# Recognition of a β-sheet edge: a minibinder against PurS

The starting design was a 72-residue minibinder modelled against PurS, a subunit of phosphoribosylformylglycinamidine synthase from the Terrabacteria group. All structures were computed rather than measured, and the effect of each sequence change was inferred from those predictions.

Target sequence: MIKVNVYVTLKKEILDTQGLVIKNAIPQIGFNNVENVRFGKFIQLEIEQRSKSEEDIKKEIEYLCDRLLSNPIIEDFKYEIL

Starting design: MSEEEMYEIIIFFKDDFLIVRFRSSKENLRDIAFYIYEQLKEKGFFDGVSEEELEEIYEELEKQIEEYEKER

Modelled complex:
Amino acid sequence: MIKVNVYVTLKKEILDTQGLVIKNAIPQIGFNNVENVRFGKFIQLEIEQRSKSEEDIKKEIEYLCDRLLSNPIIEDFKYEIL
Amino acid sequence: MSEEEMYEIIIFFKDDFLIVRFRSSKENLRDIAFYIYEQLKEKGFFDGVSEEELEEIYEELEKQIEEYEKER
Repeated sequence: MIKVNVYVTLKKEILDTQGLVIKNAIPQIGFNNVENVRFGKFIQLEIEQRSKSEEDIKKEIEYLCDRLLSNPIIEDFKYEIL
Repeated sequence: MSEEEMYEIIIFFKDDFLIVRFRSSKENLRDIAFYIYEQLKEKGFFDGVSEEELEEIYEELEKQIEEYEKER
């Protein structure tokens, strides 16, 4: 089993409403140190390698991220293989 | 004059994460980071999170702060 962490955030040109709500909630008493808050989805995968090449595993992960785990019109993804 | 830098903490909970960027001096880093954590907790962002999960969030934040405090 190969373990993969996937991080999904909205594209920078899309308003991150969740992040903005959180940012505004923190400095309500005049504390203005928070510059930015980004909100995202955190997904952990386990994938059977079997006889797949390292390149094929990466293609599978990227396919899952692009087609299943994110909406590429409004979101970006990053992944790391553990 | 302020000797503030930009710091970034990542808080993971359930199926979500937050990346919080904030200004702080190195000497105030711990206080500000945990103030942010406590405000999120007070505002209910961790509602539905078990005590065990809250401990894990706290410990992970502690590790991130300790790494910054070790930097030269």

The binder laid its second strand alongside a strand of PurS, with backbone hydrogen bonds running from binder Asp15, opposite target Phe42, to binder Arg23, opposite target Asn33. On one face of this shared sheet, binder Phe12 and Phe17 met target Tyr7 and Phe42. On the other, binder Leu18, Val20, Phe22 and the first helix covered a hydrophobic patch that included target Ile22, Ile26, Phe31 and Val34. This design served as the first lead, and each step added mutations to the best design found so far.

## The paired strands and the adjoining helix

In the first step, L18Q with Q39F was predicted to be strongly unfavorable for binding. Binder Leu18 had rested against target Ile22 and Phe39, whereas Gln39, on the binder's first helix, had only grazed target Ile26. The variant could not be placed reliably on PurS. Burying a polar amide among hydrophobic side chains was a plausible cause, although the new phenylalanine may have contributed.

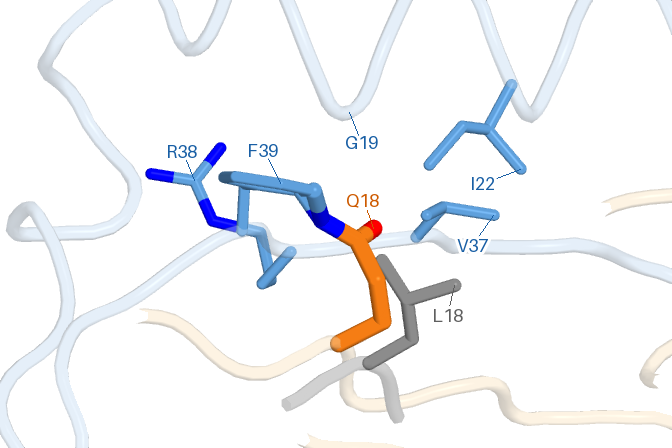
The L18Q site, with the old side chain in gray, the new one in orange and target residues, including Ile22, Val37 and Phe39, in blue. In every panel, a dashed line is a polar contact in that particular model; the text goes by what most predictions agree on, which may be fewer bonds.

One would expect the next variant, carrying D15G, F17Y and I36V, to bind the target far more weakly than the current lead. Binder Phe17 had been surrounded by target Tyr7, Thr9 and Gly40 to Phe42, perhaps leaving no room for an added hydroxyl. Glycine could also have loosened the binder's loop, and valine could have thinned the helix's contact with target Val34. No dependable model of the complex emerged to distinguish these possibilities.

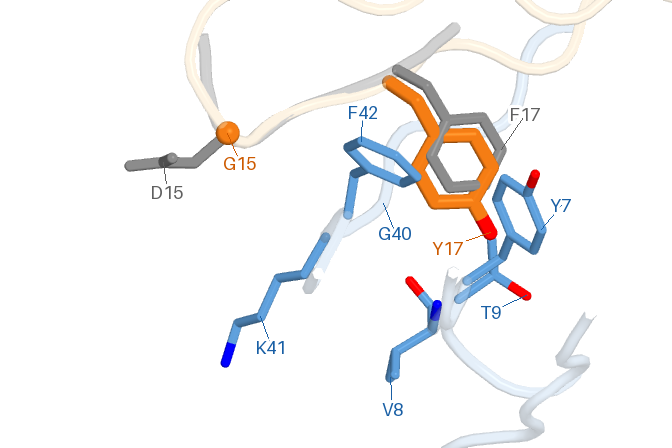
F17Y and D15G beside target Tyr7, Thr9 and Phe42.

The predicted effect of D16K, R21Q and Y35I on binding was neutral, and the lead was retained. Binder Lys16 lay against target Phe39 as aspartate had, despite the reversed charge. Binder Gln21 kept the backbone bonds to target Glu35 and Asn36, while Ile35 on the binder's helix held target Phe31 but let go of Ile29.

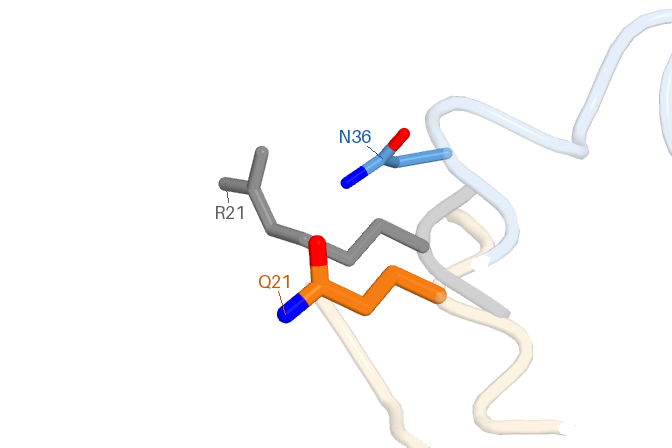
R21Q beside target Asn36.

F12Y with R21M was computed to be neutral for binding and was not adopted. Binder Tyr12 reproduced the phenylalanine's contacts with target Tyr7 and Phe42. Binder Met21 preserved the strand pairing and leaned on target Asn36 to no evident advantage, suggesting that this position contributed mainly through its backbone.

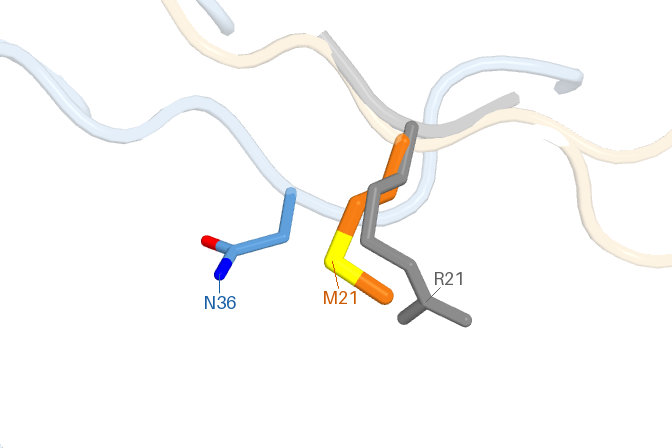
R21M next to target Asn36.

The variant with L18V, V20T and L40I was expected to bind more weakly than the current lead. All three mutations altered the binder's hydrophobic face: Leu18 had touched target Ile22 and Phe39, Val20 target Val34 and Val37, and Leu40 target Ile26. A shorter side chain, a buried hydroxyl or different branching could each have spoiled the fit, but the variant's placement was too uncertain to tell.

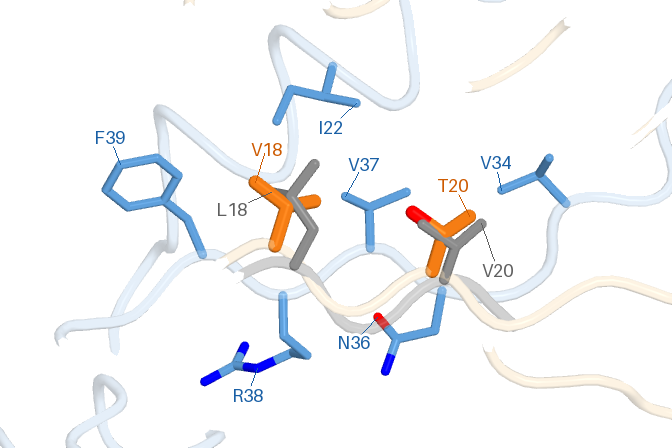
L18V and V20T with target Ile22, Val34, Val37 and Phe39.

## The hairpin and its aromatic neighbors

The modelled effect of F13A, F17V and R21T on binding was favorable, and this variant became the current lead. Binder Val17 kept the backbone bond to target Gly40 and the contacts with Tyr7 and Lys41, but no longer reached Thr9 or Phe42. Binder Ala13 gave up a marginal contact with target Phe39, and binder Thr21 maintained the pairing. Elsewhere, binder Ile10 and Lys43 gained contacts with target Tyr7 and Ala25, respectively. Removing aromatic bulk may have let the hairpin settle better, though no single mutation could be credited.

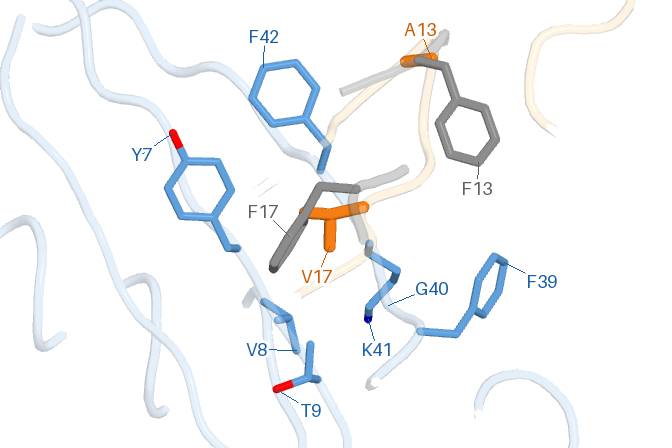
F17V and F13A near target Tyr7, Phe39 and Phe42.

E8W with V17W was predicted to be highly unfavorable for binding. Glu8, on the binder's first strand, had formed a salt bridge with target Lys78, which tryptophan could not replace. The other indole probably crowded the space beside target Tyr7 and Gly40 that valine had occupied. No credible bound arrangement was found, so both explanations remained inferences.

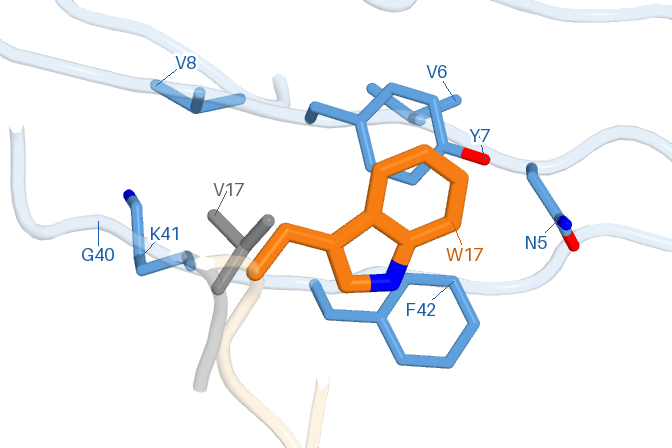
V17W, laid onto the earlier design's pose, with target Tyr7, Gly40 and Phe42.

One would expect the combination of E8L, F12V and L18Y to bind much more weakly than the current lead. It removed the same acidic partner of target Lys78, shrank the side chain facing target Tyr7 and Phe42, and put a large phenol where leucine had met target Ile22 and Phe39. The complex again lacked a well-defined geometry, as with each earlier replacement of binder Leu18.

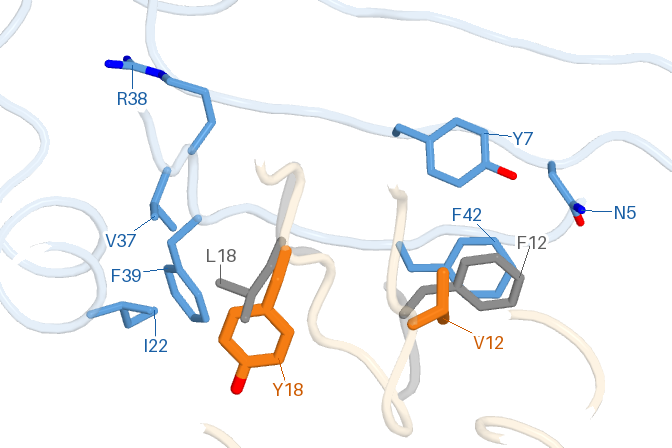
L18Y and F12V among target Tyr7, Ile22, Phe39 and Phe42.

## Packing on the two faces of the sheet

The computed effect of D16E and Q39I on binding was favorable, and both were carried forward. Binder Glu16 stayed against target Phe39. On the helix, binder Gln39 had reached only target Ile26, whereas isoleucine also met Gln28 and Phe31. Binder Leu18 and Ile36 picked up target Val37 and Phe31, respectively. A branched hydrocarbon seemed well suited to this largely nonpolar surface, although it was not tested alone.

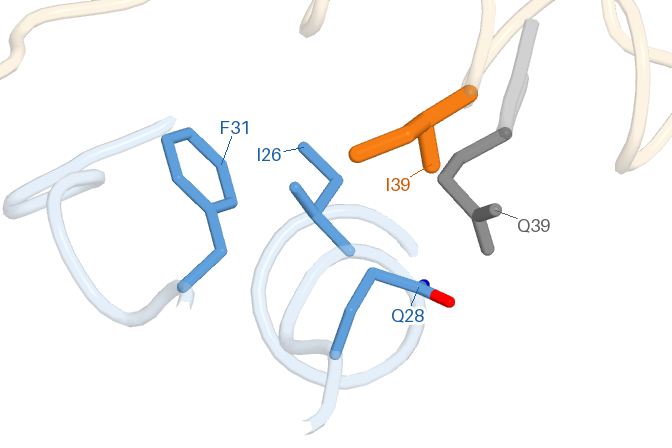
Q39I facing target Ile26, Gln28 and Phe31.

Together, F12A, V20I and E55N were predicted to be favorable for binding, and they entered the current lead. Binder Ile20 met target Val34 and Val37 just as valine had, perhaps filling the space more completely with its extra carbon. Binder Ala12 retained target Phe42 but released Tyr7, and binder position 55, on the second helix, had no persistent target contact before or after. The contacts alone did not identify the source of the gain.

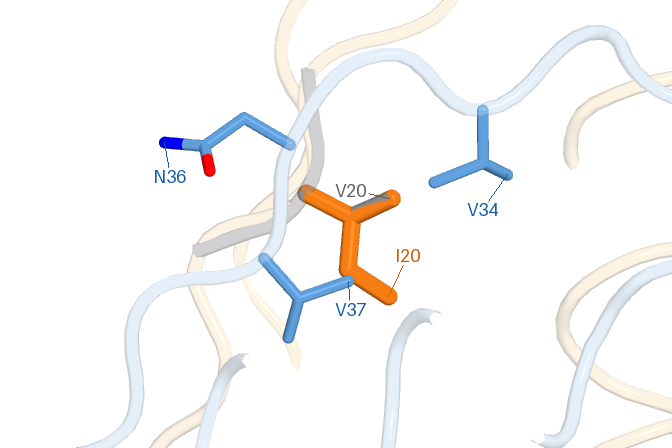
V20I beside target Val34, Asn36 and Val37.

The variant with A12F, V17F and K43E was expected to bind far more weakly than the current lead. The restored rings recovered their original contacts around target Tyr7 and Phe42, and binder Glu43 rested on target Ala25. However, binder Glu8 lost its salt bridge to target Lys78, while binder Ile10 and Ile19 parted from target Tyr7 and Thr9, respectively. The rings may have made their own contacts at their neighbors' expense, although the charge reversal could also have mattered.

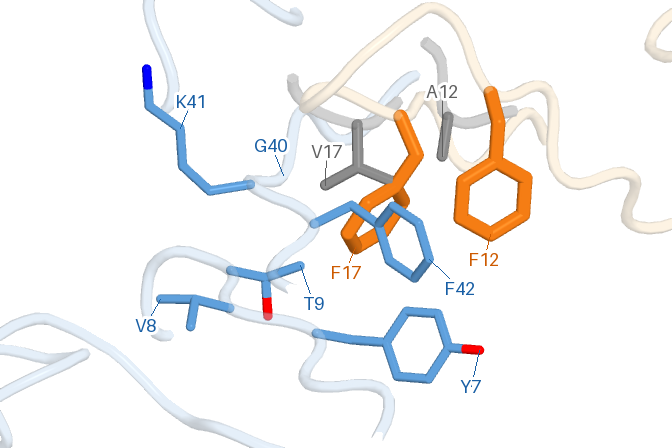
V17F and A12F with target Tyr7, Thr9 and Phe42.

## The strand ends and the rim

The predicted effect of D15G and R23K on binding was detrimental. Binder Gly15 kept the backbone bond to target Phe42. Binder Lys23 remained paired with target Asn33, but lost arginine's packing against that residue, its hydrogen bond to the backbone of target Asn32 and its salt bridge with target Glu35. Positive charge alone apparently could not stand in for the broad guanidinium group, which can engage several acceptors at once.

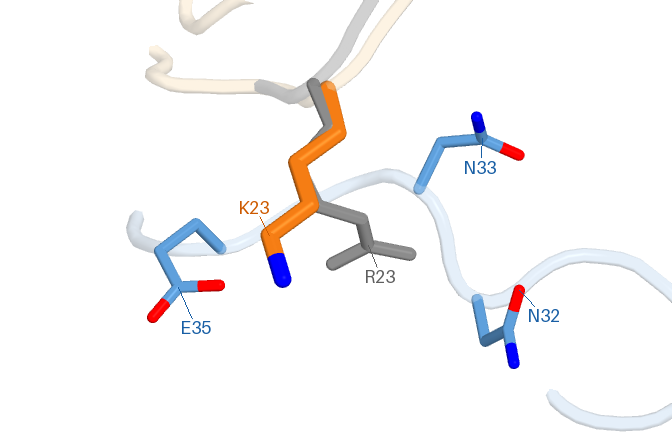
R23K near target Asn32, Asn33 and Glu35.

One would expect the variant with D15G, I32D and K43L to bind about as tightly as the current lead, which stayed in place. Binder Gly15 again held its backbone bond, and binder Asp32 still touched target Phe31. Binder Leu43 met target Ala25 and Ile29, while other helix contacts were both gained and lost. Glycine's apparent acceptability here pointed to R23K as the likelier liability in the preceding step.

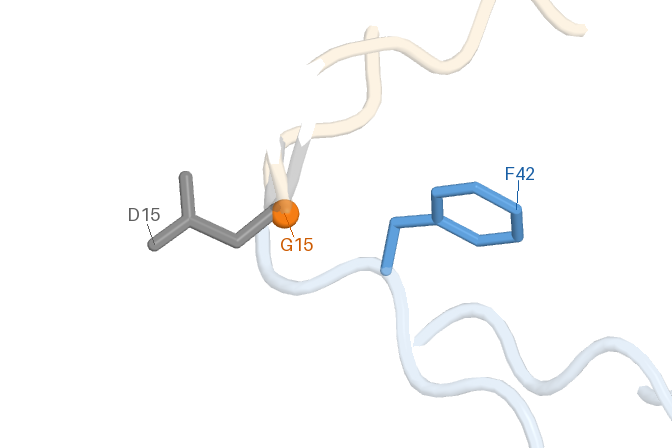
D15G beside target Phe42.

The modelled effect of R23Y, I32L and E60D on binding was detrimental. Binder Tyr23 kept the backbone pairing and lay against target Glu35, but supplied neither the salt bridge nor the bond to target Asn32. Binder Leu32 shifted from target Phe31 to Ile29 and Asn33, and binder Asp60 left a negative charge near target Glu80. The result again suggested a need for arginine's polar interactions.

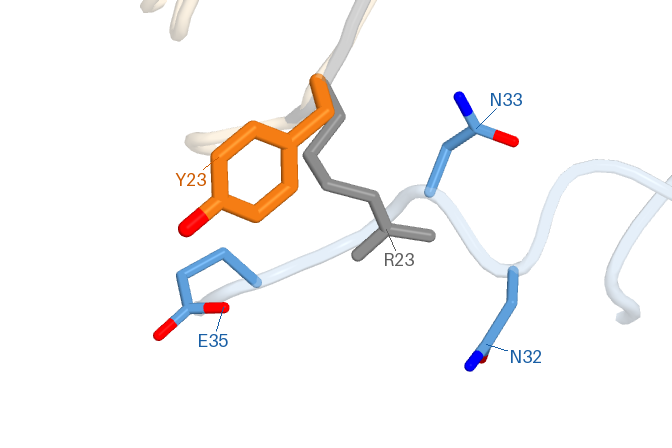
R23Y with target Asn32, Asn33 and Glu35.

M6Y, I10Q and F45W were together computed to be unfavorable for binding. Binder Tyr6 kept methionine's contact with target Glu35, and binder Trp45 reached from its loop to target Ile22. Binder Gln10 formed new hydrogen bonds to target Tyr7 and Lys78, but the salt bridge from binder Glu8 to that lysine disappeared, along with some packing by the second strand. The new bonds may have been a poor exchange.

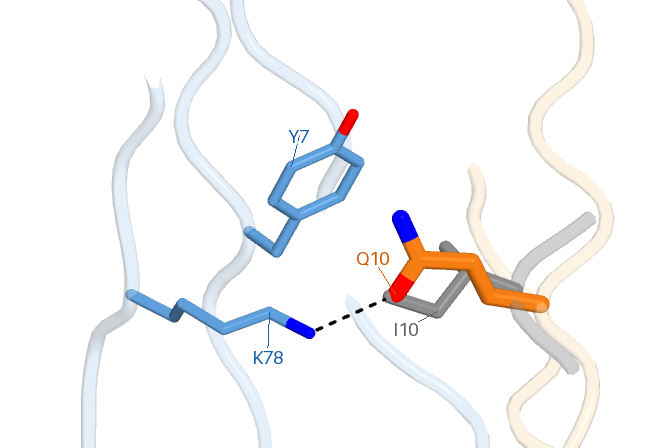
I10Q near target Tyr7 and Lys78.

The variant with Y35K and I65V was expected to bind about as tightly as the current lead and was not kept. Binder Lys35 lost tyrosine's contact with target Gln28 but still touched Phe31, presumably through its aliphatic stem. Binder position 65 made no lasting contact with PurS in either form.

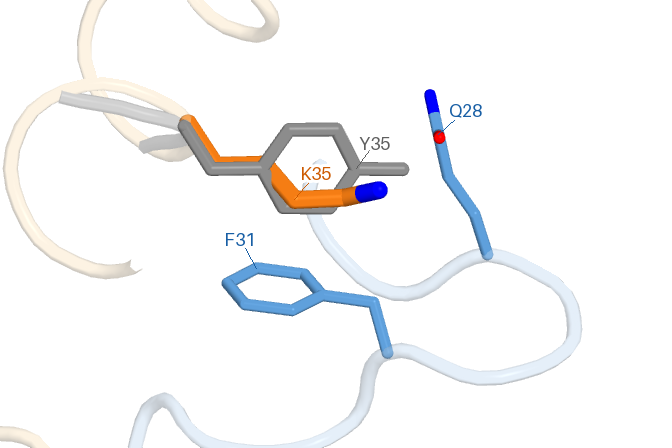
Y35K beside target Gln28 and Phe31.

## The interface as a whole

The best design arose in the tenth step and was predicted to bind far better than the start, with a confidently modelled interface. It carried F12A, F13A, D16E, F17V, V20I, R21T, Q39I and E55N.

Final design: MSEEEMYEIIIAAKDEVLIITFRSSKENLRDIAFYIYEILKEKGFFDGVSEEELNEIYEELEKQIEEYEKER

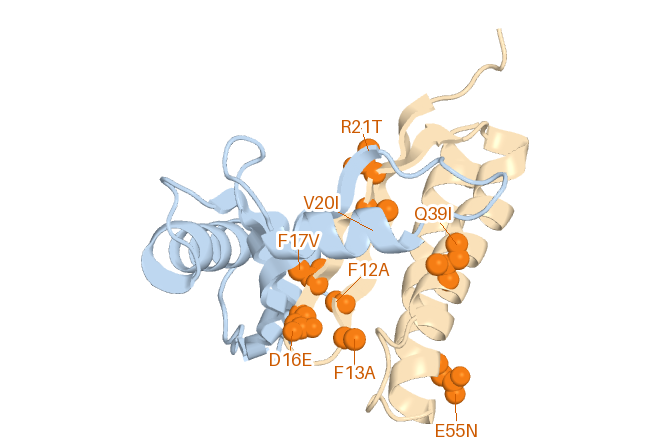
The whole final complex, with the target in pale blue, the binder in pale orange and side chains that differ from the start as orange spheres.

Because mutations always came in groups, the preferences at individual positions remained inferences. The predictions favored a binder strand paired with target residues 33 to 42 and backed by aliphatic side chains: leucine at binder position 18 against target Ile22 and Phe39, isoleucine at 20 against target Val34 and Val37, and isoleucine at 39 against target Ile26 and Phe31. In the binder's hairpin they favored small residues, with valine at 17 and alanine at 12 and 13. Binder Arg23 and Glu8 appeared worth preserving as partners of target Glu35 and Lys78, whereas binder positions 16, 21 and 35 accepted varied chemistry.

The predictions argued against aromatic bulk at binder position 17, against polar, shorter or aromatic replacements for Leu18, and against new contacts obtained at the cost of the salt bridges made by Glu8 and Arg23.